Q: The target is the anti-sigma factor antagonist from Geobacillus: MIVNMEGVKYINSAGLGVIADSVMAARARQKELVIAGVEGSLAEIFHIVKFSSFIKLFATEKEAMDYFSGE

The starting antibody Fv, numbered sequentially along each chain, is: VH: QVQLKESGPGLVAPSQSLSITCTVSGFSLTDYDVHWVRQPPGKGLEWLGVIYFFGMTAYNSALMSRVSISKDNSKSQVFLKMKSLQTDDTAMYYCARLDIKIDSGYSRMDYWGQGTSVTVSS VL: QAVVTQESALTTSPGETVTLTCRSSTGAVTTSNYANWVQEKPDHLFTGLIGGTSNRIPGVPARFSGSLIGDKAALTITGAQTEDEAIYFCALDFDPVWVFGGGTKLTVL

Every structure and outcome here is predicted, and none is measured.

What does phenylalanine in place of heavy-chain Ile102 do?

A: Predicted affinity stays about level. The ring keeps isoleucine's contacts with target Ile45 and Val49 and also reaches Tyr10, to no evident benefit. The starting design remains the reference, the best so far, on which each mutant is built.

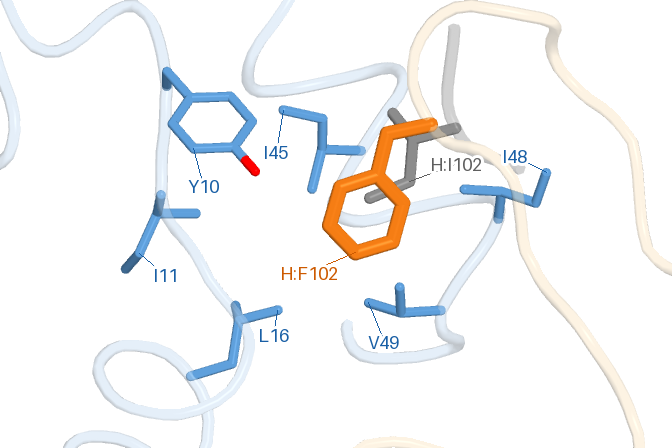
Phenylalanine (orange) in place of heavy-chain Ile102 (gray), with target residues including Tyr10, Ile45 and Val49 (blue). Throughout, dashed lines are the polar contacts of just the one model drawn; the text goes by what most predictions agree on, which may be fewer bonds.

Q: And valine in place of heavy-chain Ile100?

A: Little change is expected. The shorter side chain still rests against target Ile48 but loses Val49, a contact that seems dispensable.

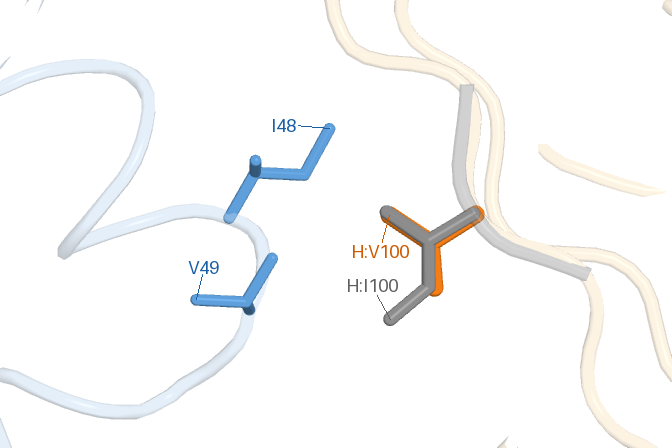
Valine in place of heavy-chain Ile100, beside target Ile48 and Val49.

Q: What about valine in place of heavy-chain Thr57?

A: The prediction is essentially unchanged. With either a hydroxyl or a methyl, this residue only grazes target Phe54.

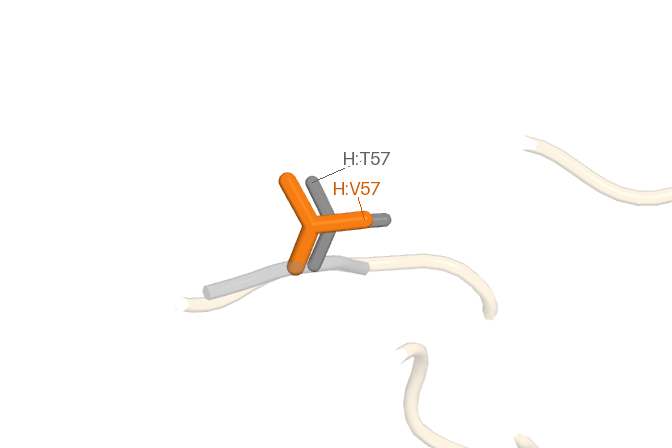
Valine in place of heavy-chain Thr57, with no target residue close enough to draw.

Q: How does tyrosine in place of heavy-chain Phe54 fare?

A: It brings a predicted gain and becomes the reference. The ring stays against target Ala20 and Phe51, trades target Phe54 for Val49, and hydrogen-bonds to the Val49 backbone. That bond, made possible by the added hydroxyl, probably explains the gain. Meanwhile, heavy-chain Met56 reaches target Ala20, and heavy-chain Ile100 loses target Val49.

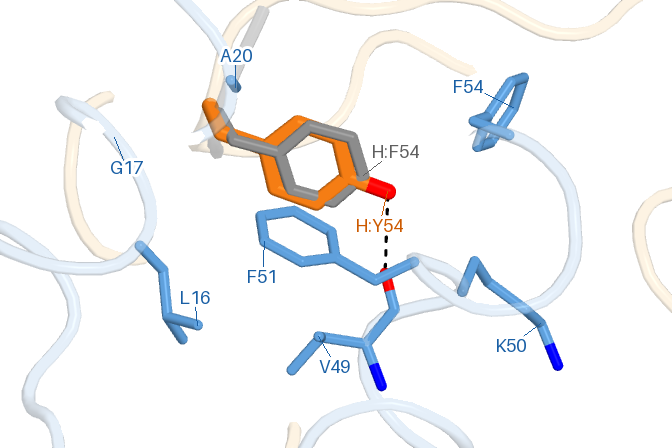
Tyrosine in place of heavy-chain Phe54, among target Ala20, Val49 and Phe51.

Q: What of valine in place of heavy-chain Thr30, with arginine in place of heavy-chain Lys101?

A: Together they are predicted to be neutral. Both sites are peripheral: valine brushes target Ser13 as threonine does, while lysine's faint touch on target Ile48 gives way to no lasting contact.

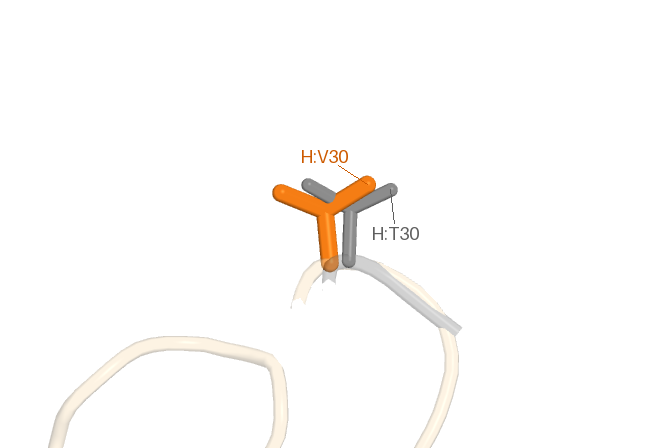
Valine in place of heavy-chain Thr30, with no target residue in drawing range.

Q: On this reference, what does valine in place of heavy-chain Ile100 do?

A: Again, predicted affinity holds steady. Either side chain meets just target Ile48 here.

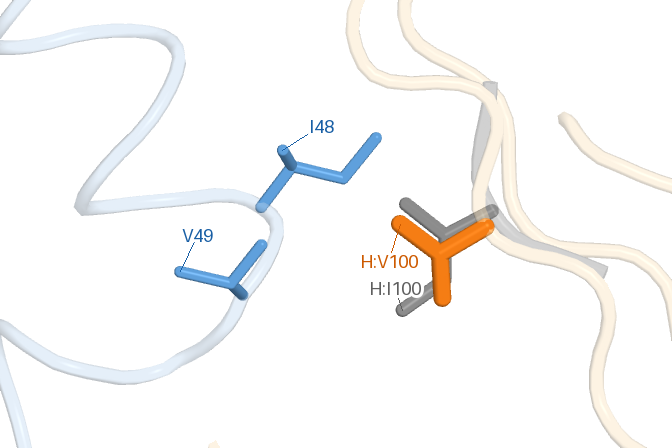
Valine in place of heavy-chain Ile100, near target Ile48 and Val49.

Q: And serine in place of heavy-chain Thr57?

A: It is expected neither to help nor to hurt. Removing the methyl leaves the same glancing contact with target Phe54.

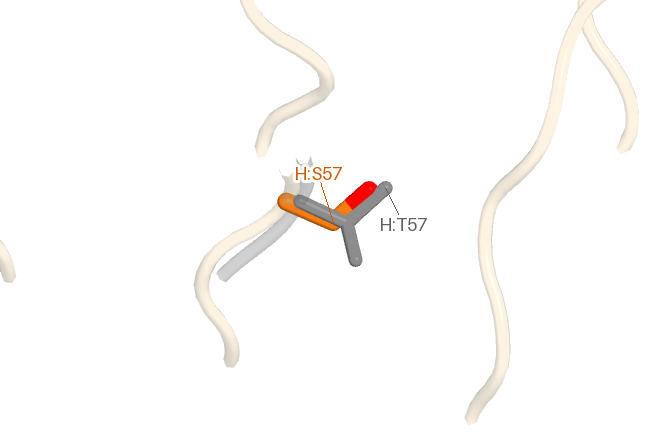
Serine in place of heavy-chain Thr57, with no target residue near enough to show.

Q: How about tryptophan in place of heavy-chain Tyr52, plus tyrosine in place of heavy-chain Phe53?

A: This mutant shows a large predicted loss. Tryptophan preserves the contacts with target Lys50 and Phe54. The new tyrosine hydrogen-bonds to the target Ser13 backbone but leaves Leu16 and Val49. Among other shifts, heavy-chain Asp31 loses its hydrogen bond to target Ser13. Lost hydrophobic packing is a plausible cause, though this pair cannot apportion the blame.

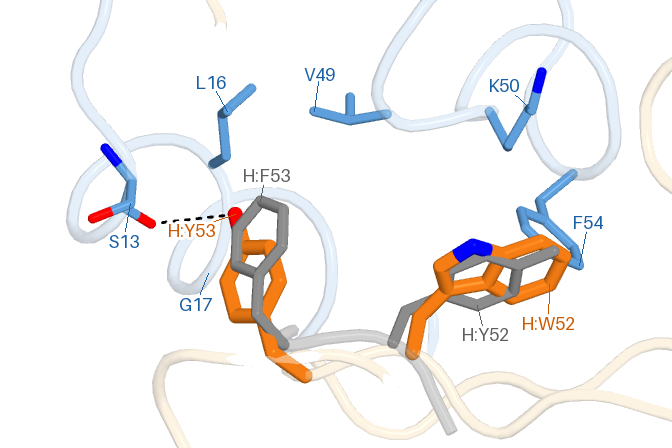
Tryptophan and tyrosine in place of heavy-chain Tyr52 and Phe53, with target Ser13, Leu16, Val49, Lys50 and Phe54.

Q: What happens with leucine in place of heavy-chain Tyr54?

A: Predicted affinity decreases sharply. Leucine keeps target Val49 and Phe51 and exchanges Ala20 for Leu16, but its side chain cannot hydrogen-bond to the backbone. The damage seems to spread: heavy-chain Phe53 loses target Ser13 and Leu16, and heavy-chain Asp31 loses its hydrogen bond. New contacts elsewhere evidently fail to compensate.

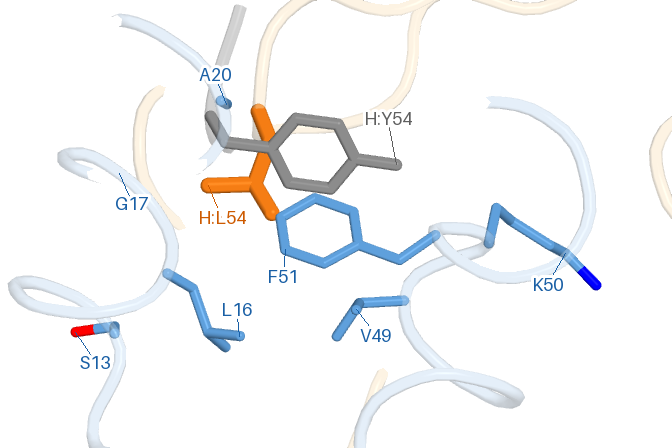
Leucine in place of heavy-chain Tyr54, among target Leu16, Ala20, Val49 and Phe51.

Q: And glutamate in place of heavy-chain Arg108?

A: This replacement is expected to help, and it joins the reference. Neither residue makes a persistent target contact, so the effect looks indirect. Heavy-chain Asp103 gains a hydrogen bond to target Tyr10 and heavy-chain Ile100 regains target Val49, while heavy-chain Met56 loses target Ala20. Reversing the charge may settle the CDR-H3 loop differently.

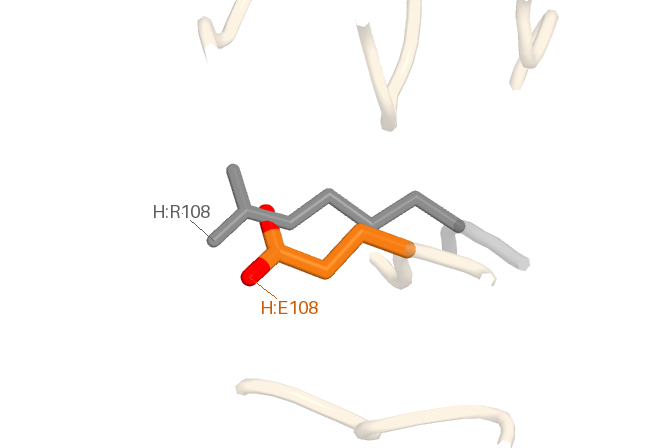
Glutamate in place of heavy-chain Arg108, with no target residue close enough to draw.

Q: What does tryptophan in place of light-chain Tyr34 do?

A: It makes little predicted difference. The larger ring lies against target Ile48, as tyrosine does. Heavy-chain Ile100 loses that residue, while heavy-chain Met56 recovers target Ala20.

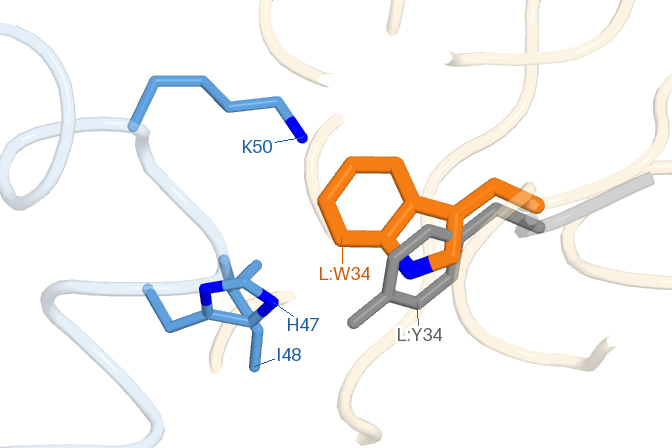
Tryptophan in place of light-chain Tyr34, beside target His47, Ile48 and Lys50.

Q: And methionine in place of heavy-chain Thr30?

A: No real change is predicted. Despite its length, methionine only skims target Ser13, like threonine.

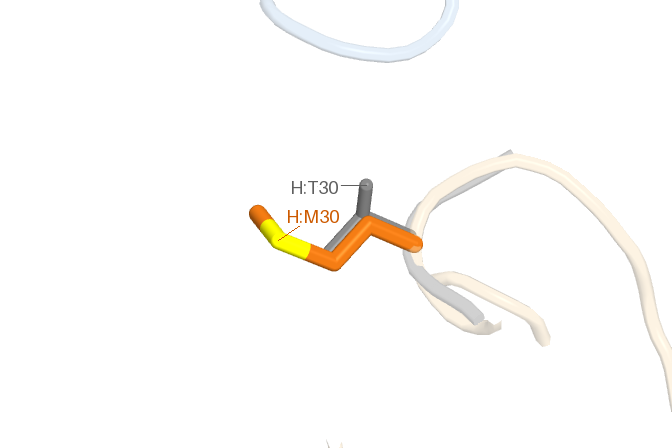
Methionine in place of heavy-chain Thr30, with no target residue in drawing range.

Q: How does tryptophan in place of heavy-chain Tyr54 compare?

A: Predicted affinity is about equal, so tyrosine stays. Tryptophan keeps target Ala20 and Phe51 and leans on target Lys50 and Phe54 instead of Val49. It retains the hydrogen bond to the Val49 backbone, suggesting that its ring NH can stand in for the hydroxyl.

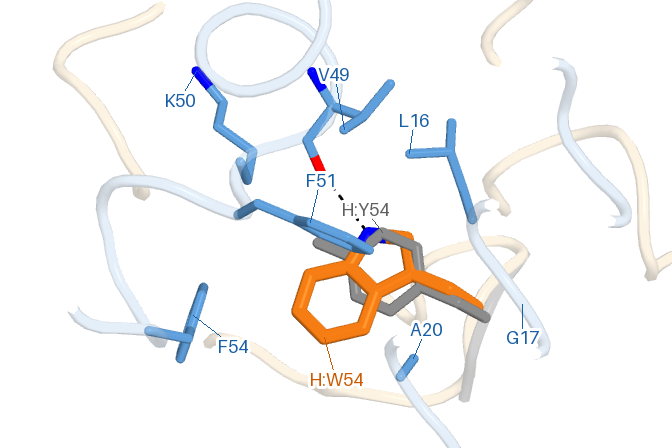
Tryptophan in place of heavy-chain Tyr54, among target Ala20, Val49, Lys50, Phe51 and Phe54.

Q: What if methionine in place of heavy-chain Thr30 accompanies tryptophan in place of light-chain Tyr34?

A: The pair is predicted to be neutral, like each alone. Methionine remains marginal at target Ser13, and tryptophan keeps target Ile48, with the same shifts at heavy-chain Ile100 and Met56 as before.

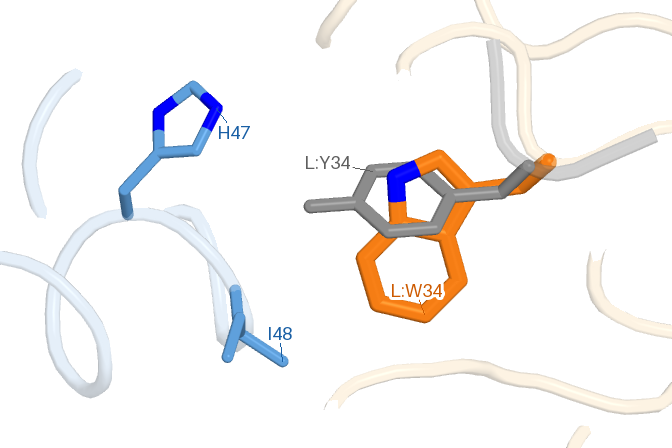
Tryptophan in place of light-chain Tyr34, near target His47 and Ile48.

Q: What about phenylalanine in place of heavy-chain Ile102 on the current reference?

A: Predicted affinity hardly moves. The ring adds target Leu16 to Ile45 and Val49, but heavy-chain Asp103 loses its hydrogen bond to target Tyr10, so the effects may cancel.

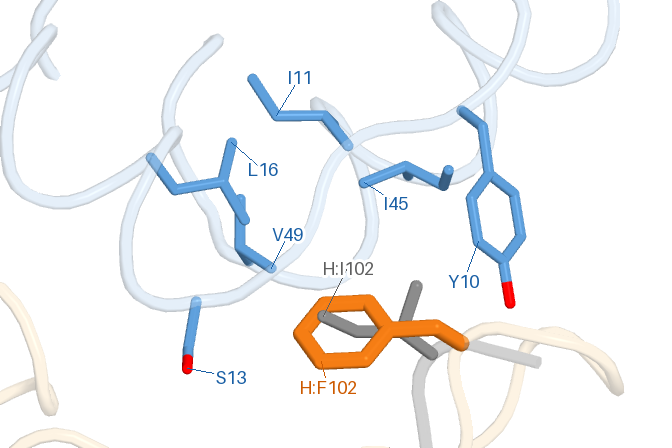
Phenylalanine in place of heavy-chain Ile102, among target Tyr10, Leu16, Ile45 and Val49.

Q: And phenylalanine in place of heavy-chain Tyr54?

A: The reversal is expected to hurt. The ring returns from target Val49 to target Phe54 and forfeits the backbone hydrogen bond, supporting the inference that a donor matters here. The bond between heavy-chain Asp103 and target Tyr10 also disappears.

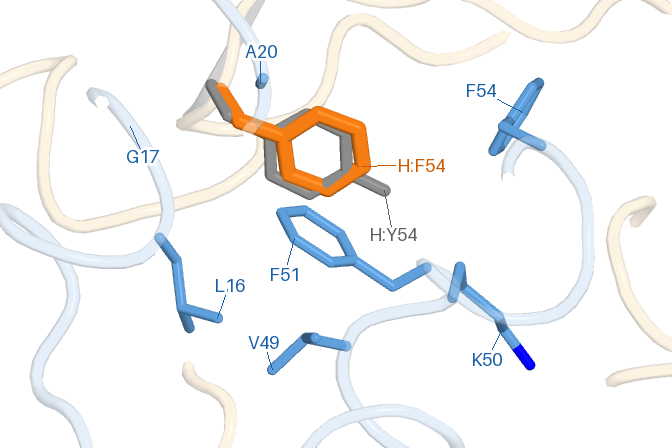
Phenylalanine in place of heavy-chain Tyr54, with target Ala20, Val49, Phe51 and Phe54.

Q: What comes of valine in place of heavy-chain Ile100, with leucine in place of light-chain Tyr34?

A: Predicted affinity increases, and both replacements enter the reference. The two smaller side chains still touch target Ile48, and valine gives up Val49, so the contacts leave the gain unexplained. Valine alone is neutral on earlier references and leucine is untested alone, so the credit belongs to the pair.

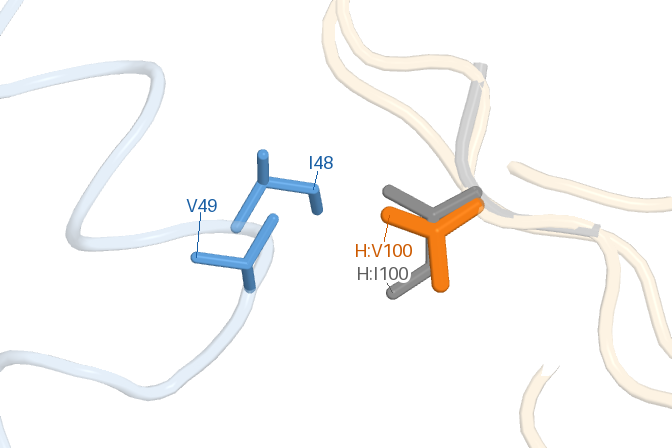
Valine in place of heavy-chain Ile100, next to target Ile48 and Val49.

Q: What does tyrosine in place of heavy-chain Phe53 do by itself?

A: It gives a predicted loss. Tyrosine again bonds to the target Ser13 backbone and abandons Leu16 and Val49, while heavy-chain Asp31 loses its bond to target Ser13. Even with another new hydrogen bond, from light-chain Asp95 to target His47, the exchange seems a poor one.

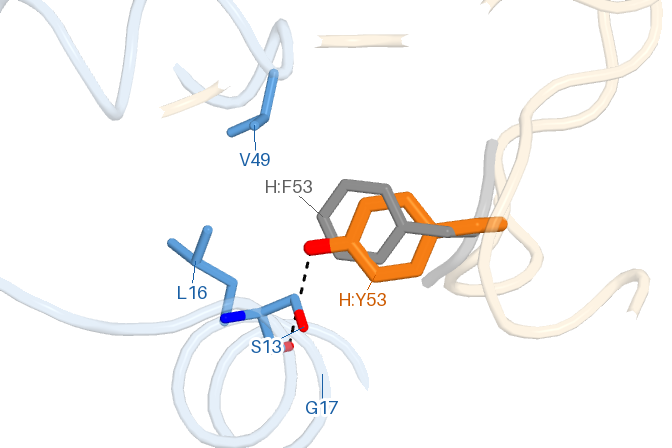
Tyrosine in place of heavy-chain Phe53, among target Ser13, Leu16 and Val49.

Q: Which design comes out best overall?

A: It carries heavy-chain Tyr54, Val100 and Glu108 with light-chain Leu34, giving a large predicted gain over the start and a confidently modelled interface: VH: QVQLKESGPGLVAPSQSLSITCTVSGFSLTDYDVHWVRQPPGKGLEWLGVIYFYGMTAYNSALMSRVSISKDNSKSQVFLKMKSLQTDDTAMYYCARLDVKIDSGYSEMDYWGQGTSVTVSS VL: QAVVTQESALTTSPGETVTLTCRSSTGAVTTSNLANWVQEKPDHLFTGLIGGTSNRIPGVPARFSGSLIGDKAALTITGAQTEDEAIYFCALDFDPVWVFGGGTKLTVL

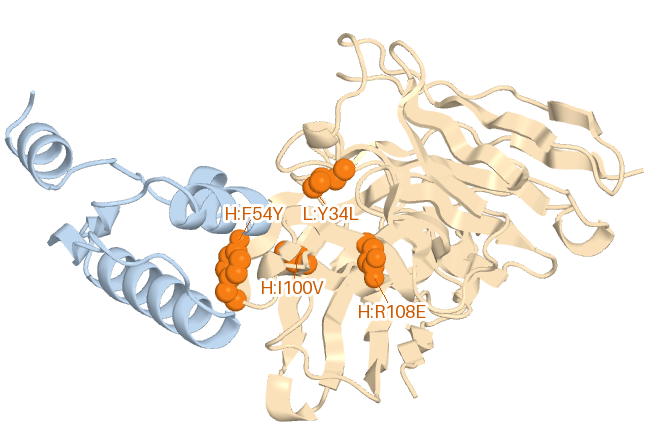
The final complex, with the target pale blue, the binder pale orange and side chains that differ from the start as orange spheres.

Q: What does this target want from a binder?

A: The predictions favor hydrophobic cover for its helices, anchored by a few polar contacts. Heavy-chain position 54 does best with an aromatic hydrogen-bond donor, tyrosine or tryptophan, that reaches the target Val49 backbone. Heavy-chain position 53 favors phenylalanine, against target Leu16 and Val49. Heavy-chain Val100 and light-chain Leu34 together suit target Ile48, and heavy-chain position 102 accepts isoleucine or phenylalanine at target Ile45 and Val49. Away from direct contact, glutamate is favored over arginine at heavy-chain position 108.

The modelled interface also includes heavy-chain Tyr52 on target Lys50 and Phe54, heavy-chain Met56 around target Val23 and Met24, and hydrogen bonds from heavy-chain Asp31 and Asp103 to target Ser13 and Tyr10. Light-chain Asp93 and Asp95 form salt bridges with target Lys50. None of these binder residues is replaced alone, so their importance is inferred from contacts.

The predictions argue against leucine or phenylalanine at heavy-chain position 54 and tyrosine at 53, and show little return from the replacements tried at peripheral heavy-chain positions 30, 57 and 101.